We start from a 64-residue minibinder that lays its strands against a FAS1-like dehydratase domain-containing protein from Gammaproteobacteria.

The target sequence is: MADKSLIGHKLDVFNAEVEKGRLRFFAKAIGETDPVYTDEAAALAAGHRALPVPPTFFKCLEGEGRDLSAFLKLCDFDLGRILHAEQSFVYHQMAYAGDVLTFNAHISDVYEKKGGALQFVVMESRVTNQHGEHVADVRSSLVQR

The starting design is: HEKKLELVLVYPYESPEGKKIRLVVMNFVKRGNRAHFKGFSENHDFSTVEELLRFFREEFGIDL

Modelled complex:
């Protein structure tokens, strides 16, 4: 059972470099056909300084940089009982291949529904680039049933 | 203006049969500078990394 005292708990800050190979693979995996996301010449012609990051890629980077098992242990959640409940993004500026993104996250909410049959933990991440500029916000909810 | 987006996530999980690897495809709708989750379109479980890599080669056309 997740404890409400977790509200405000700060997760370890981590950095992730946006690598061109990862971006190209991600674009292909989601069926993105716009050459802006995979071809540097096309990106430059469109006015970008490098390959732009597709909107949902931030979640992939955060998932790679965080230890899911440690997070579930912190929340007293069983991996076999969890589902994604909610996921949202707010975008402030574009990120690009070669950027180093910093993920600063905390648990923003812990609550129950259906008399405790559903237990929710909400994580909110602030993403900044190598210049300290705000790039995106990522909000994730996990539910245990 | 509304734009459909996808996210592919791969993560480990513990099942009664042992450690598994789960791949999910999440769908989103983007309006302005915000995007919200709408549901899953795919969910795949693998027992080994080799099974996951085979899936990537077959489904995404990546030869390794």

The binder's first strand runs past target helices, with Leu7 resting on target Phe26, Thr56 and Lys59. Its second strand sets Met26 against target His84 and Gln87, and its third pairs with a target strand through backbone hydrogen bonds. The binder's helix reaches target Phe25 and Ala29. All structures and binding changes here come from a computational assessment of predicted interfaces, and none is measured.

Each candidate is compared with the reference, the best design so far, which at first is the starting design.

The first candidate carries Y11M, and predicted binding is unchanged. Neither tyrosine nor methionine keeps a steady hold on the target from this first-strand position, so Tyr11 stays.

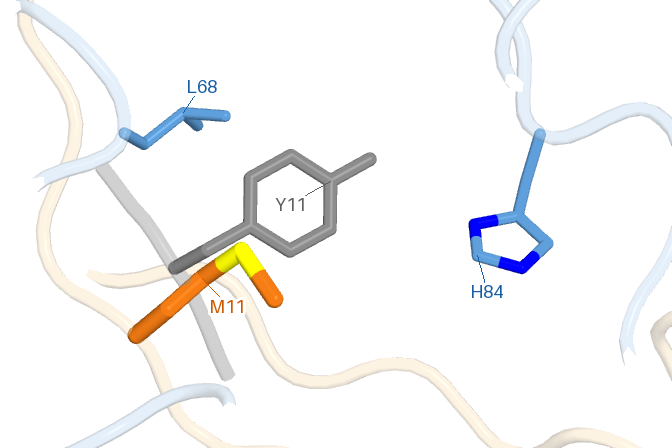
Y11M is shown near target Leu68 and His84, with the old side chain gray, the new one orange and target residues blue. Here and below, any dashes link polar atoms that lie close in one sampled model; the text follows the consensus of the predictions, so the two can differ.

E6D, on the same strand, is predicted to impair binding. Binder Glu6 lies against target Ile30 and makes a backbone hydrogen bond to target Thr56. Aspartate keeps the charge but offers less hydrocarbon, which may matter, though this candidate cannot be placed reliably.

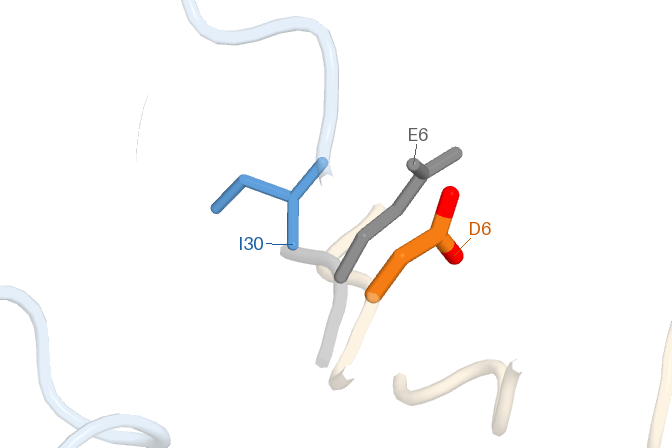
E6D is shown beside target Ile30.

Combining L7F, F28I and I62L is predicted to be harmless. Binder Phe7 adds target Cys60, binder Ile28 lets go of target Gln87, and loop position 62 shifts from target Phe25 to Lys28 and Ala29. Elsewhere a salt bridge appears while binder Glu6 loses its contacts. Gains and losses may cancel, and the reference stands.

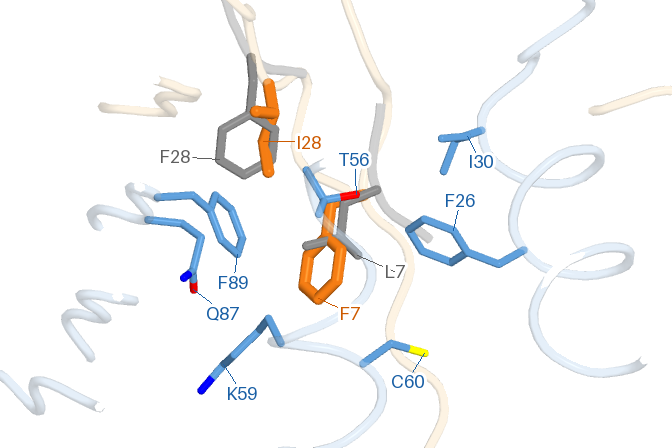
L7F and F28I are shown among target Phe26, Ile30, Thr56, Lys59, Cys60, Gln87 and Phe89.

The L5S candidate scores below the reference. Binder Leu5 covers target Pro55 and Thr56, something a small polar serine probably cannot do, but the new pose is too uncertain to confirm that.

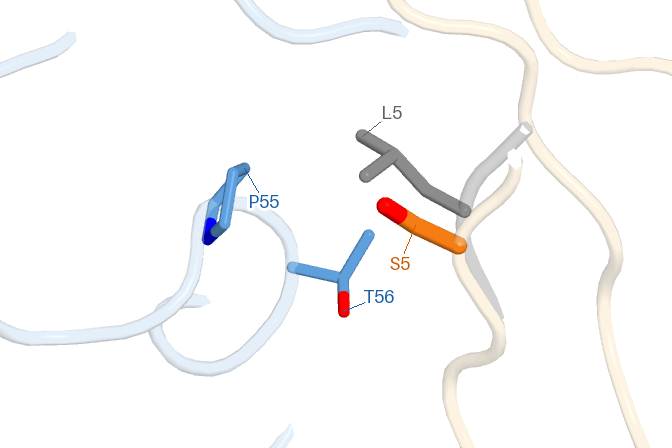
L5S is laid onto the earlier design's pose, beside target Pro55 and Thr56.

Next comes E6L, which is predicted to strengthen binding greatly. Leucine keeps both the contact with target Ile30 and the backbone bond to target Thr56, so the likely benefit is a nonpolar side chain replacing a charge beside a nonpolar neighbour. Farther away, binder Arg22, Val24 and His36 engage target Leu79, His84 and Glu86, respectively, while some contacts with target Phe25 and Ala29 drop out. This candidate becomes the reference.

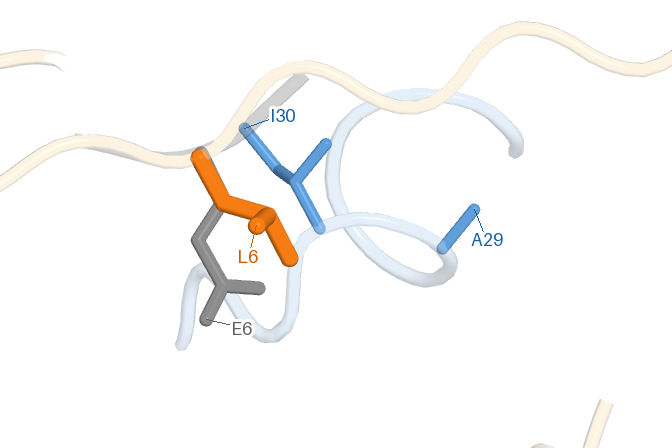
E6L is shown with target Ala29 and Ile30.

On the third strand, F37Y is predicted to weaken binding. Tyrosine preserves the backbone pairing with target Gln87 but loses phenylalanine's contact with target Ala85. The added hydroxyl may make the ring harder to seat.

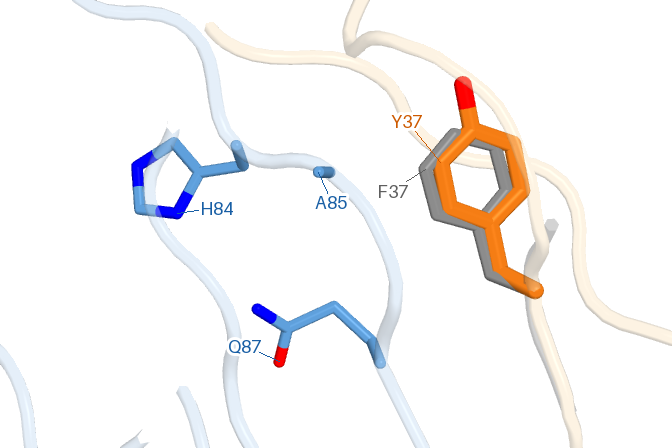
F37Y is shown against target His84, Ala85 and Gln87.

With L64M, at the binder's tail, predicted binding is sharply reduced. Leucine spans target Phe25 and Ala29, whereas methionine reaches only the former, and binder Phe56 also leaves target Ala29. A branched side chain seems to fit this helix surface better than a flexible, linear one.

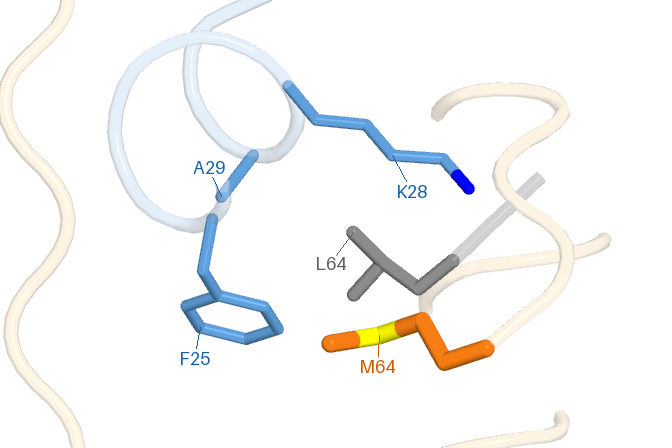
L64M is shown near target Phe25, Lys28 and Ala29.

L7V is predicted to be harmful. Where leucine reaches target Phe26, Thr56 and Lys59, valine keeps only the threonine, and binder Leu6 loses its backbone bond. Since the earlier candidate with phenylalanine here holds level, valine is probably too short.

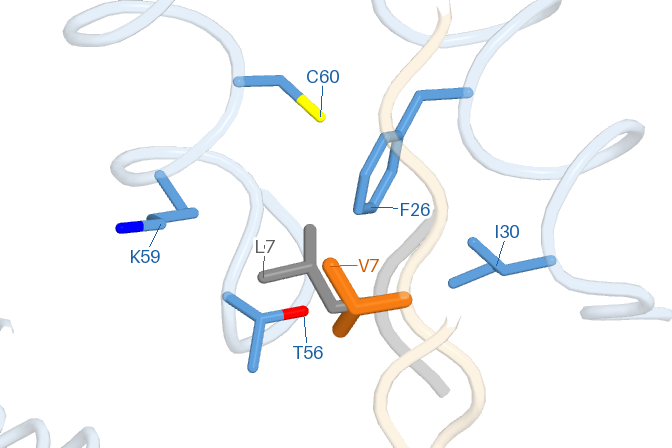
L7V is shown among target Phe26, Ile30, Thr56, Lys59 and Cys60.

The third-strand substitution R34I scores below the reference. Arginine lies on target Val90, presumably through its long hydrocarbon stem, while isoleucine only grazes target Phe89, Val90 and Tyr91. A more hydrophobic residue does not automatically pack better.

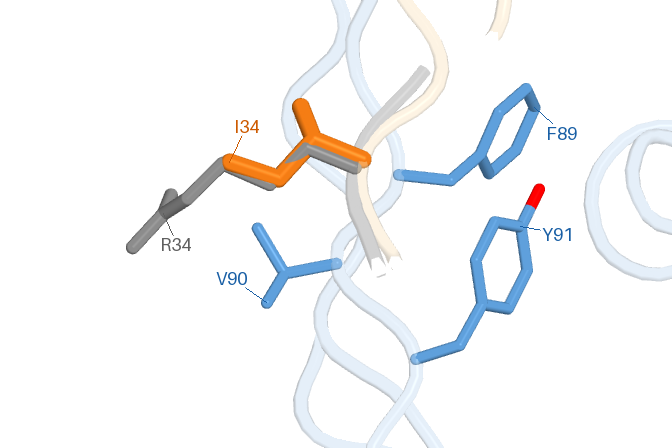
R34I is shown beside target Phe89, Val90 and Tyr91.

In the binder's helix, F56V is predicted to impair binding. Phenylalanine reaches target Ala29, but valine makes no lasting contact. Binder Ile62 picks up that alanine, yet binder Leu5, Leu6 and Val8 all lose interactions, suggesting that the ring also helps position the first strand.

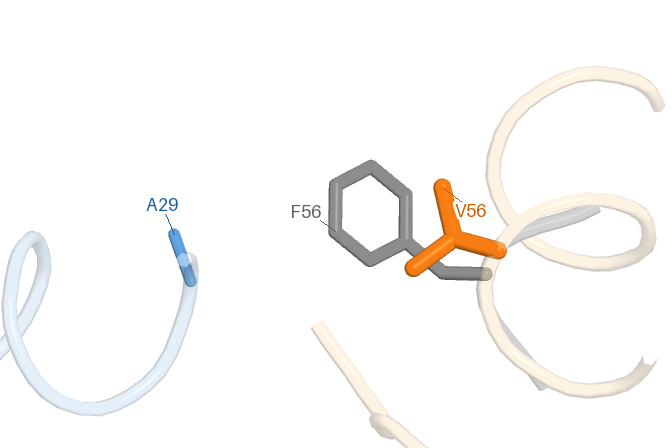
F56V is shown with target Ala29.

The L6S candidate scores far below the reference. Serine still meets target Ile30 and keeps the backbone bond to target Thr56, although contacts with target Leu79 and His84 vanish elsewhere. Glutamate, leucine and serine share the same partners here, so what probably counts is how much nonpolar surface each offers them.

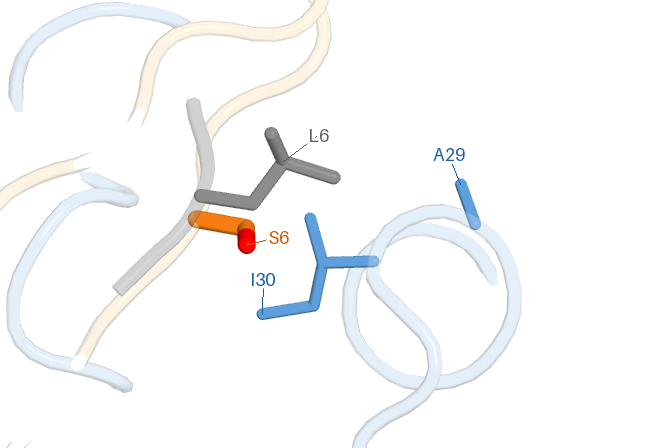
L6S is shown beside target Ala29 and Ile30.

M26N, on the second strand, is predicted to weaken binding severely. Methionine stretches across target His84 and Gln87, and the shorter, polar asparagine hardly reaches either. Even these polar target residues appear to favor a long nonpolar neighbour.

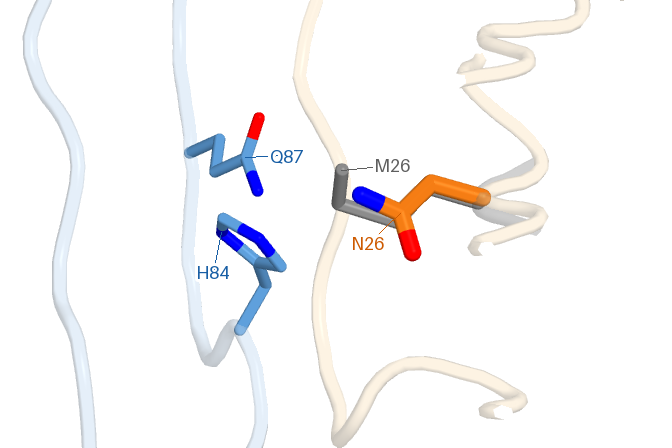
M26N is shown with target His84 and Gln87.

L5V leaves predicted binding unchanged. Valine only brushes target Pro55 and Thr56, where leucine sits firmly. Set beside the serine result, this suggests that nonpolar character matters more here than reach. The reference keeps Leu5.

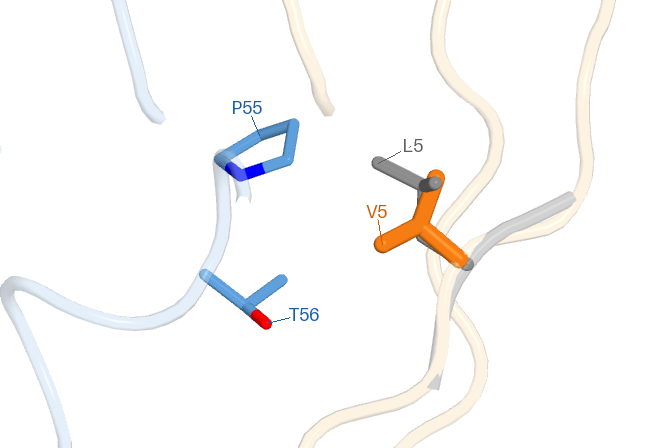
L5V is shown near target Pro55 and Thr56.

Back in the helix, F60M is predicted to improve binding. Neither side chain holds a steady target contact in this setting, so direct contacts do not explain the result. Binder Ile62 gains target Ala29 and binder Leu64 gains target Lys28, perhaps because methionine lets the tail settle differently. F60M joins E6L in the reference.

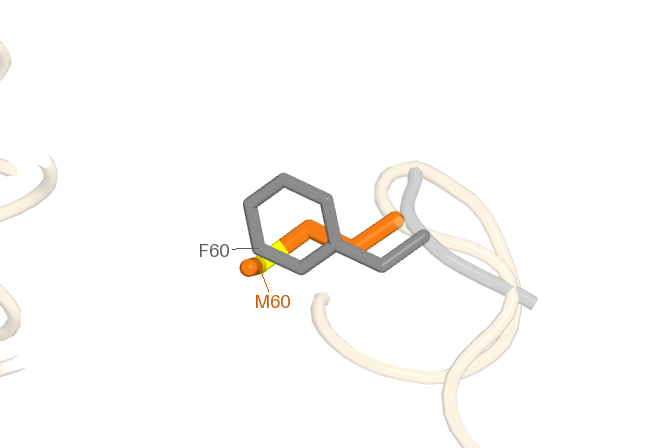
F60M is shown with no target residue close enough to draw.

Together, F28V, F37W and D63E score above the reference. Binder Val28 keeps target Thr56 but gives up target Gln87 and Phe89. Binder Trp37 spreads over target His84, Ala85 and Glu86 with its backbone pairing intact, while position 63 still only skims target Lys28. Other contacts shift too, with binder Leu7 trading target Phe26 for Gln87. The smaller residue may make room for the larger ring, but no substitution can be credited alone. All three are carried forward.

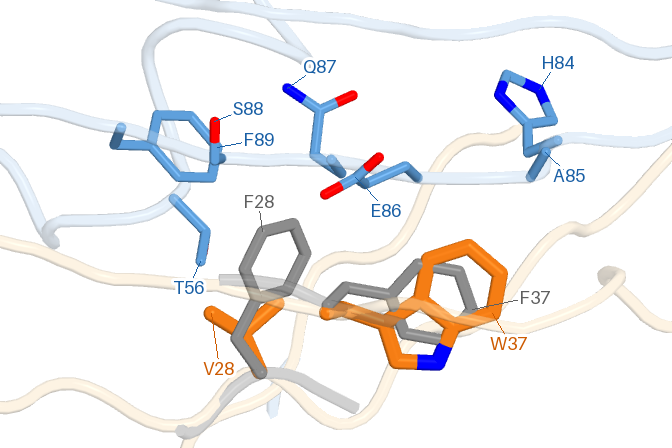
F37W and F28V are shown among target Thr56, His84, Ala85, Glu86, Gln87, Ser88 and Phe89.

The loop substitution N33V is predicted to be harmless. Valine loses asparagine's side-chain hydrogen bond to target Tyr91 but keeps the bond between the backbones, which may be the one that matters. The binder retains Asn33.

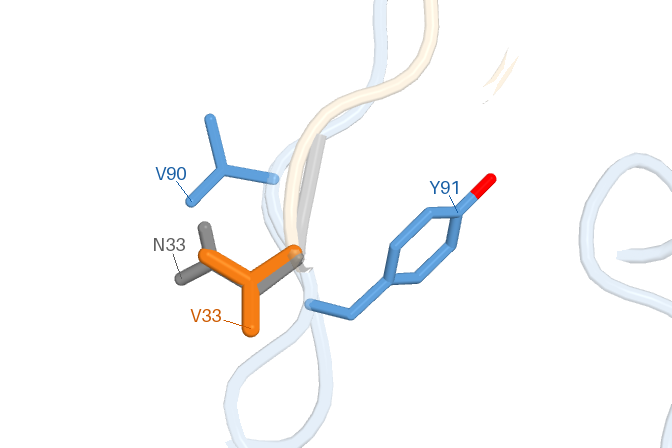
N33V is shown beside target Val90 and Tyr91.

When L5K, V8M and K30R come together, predicted binding is greatly reduced. Binder Lys5 leaves target Pro55 and Thr56, position 8 moves from target Ile30 to Ala29, and binder Arg30 keeps target Pro55 but loses target Tyr91. A charge at position 5 is a plausible culprit, though the three effects cannot be separated.

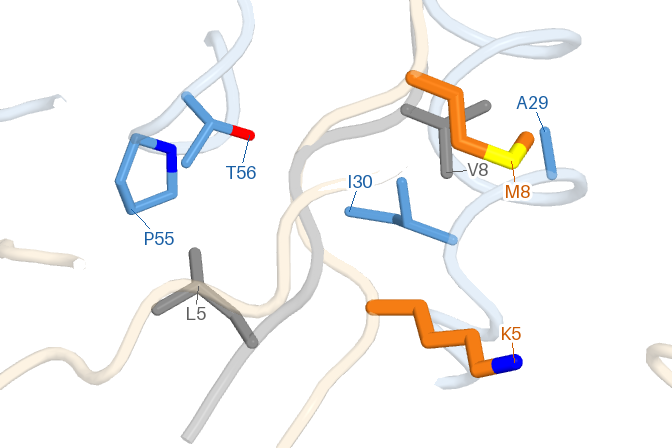
V8M and L5K are shown with target Ala29, Ile30, Pro55 and Thr56.

R34M scores level with the reference, so binder Arg34 stays. Like isoleucine, methionine only lightly touches target Phe89, Val90 and Tyr91, and contacts do not explain their different outcomes. An unbranched stem may mimic arginine better, although the reference also differs between the two comparisons.

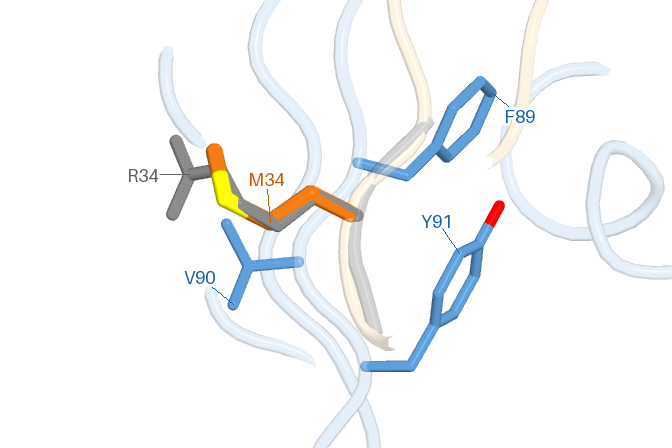
R34M is shown near target Phe89, Val90 and Tyr91.

The best design overall carries E6L, F28V, F37W, F60M and D63E. It scores far above the start, and its interface is predicted with confidence.

Its sequence is: HEKKLLLVLVYPYESPEGKKIRLVVMNVVKRGNRAHWKGFSENHDFSTVEELLRFFREEMGIEL

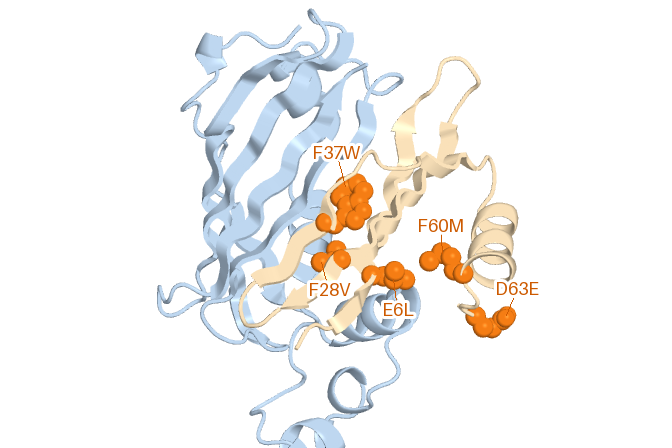
The final complex is shown with the target pale blue, the binder pale orange and side chains that differ from the start as orange spheres.

So what does this target want from a binder? The predictions favor a backbone that pairs along the target strand from His84 to Tyr91, flanked by nonpolar side chains. There they favor binder Met26, a long, flexible residue at 34, and Trp37 in company with Val28 and Glu63. Against the target helices, they favor binder Leu6 on target Ile30, leucine or valine at 5, and at least leucine's reach at 7, backed by binder Phe56, Met60 and Leu64.

They disfavor serine at binder positions 5 and 6, an acid at 6, asparagine at 26, and shrinking 7 or 56 to valine. Shape appears to count alongside polarity, since isoleucine at 34, tyrosine at 37 and methionine at 64 are all predicted to weaken binding.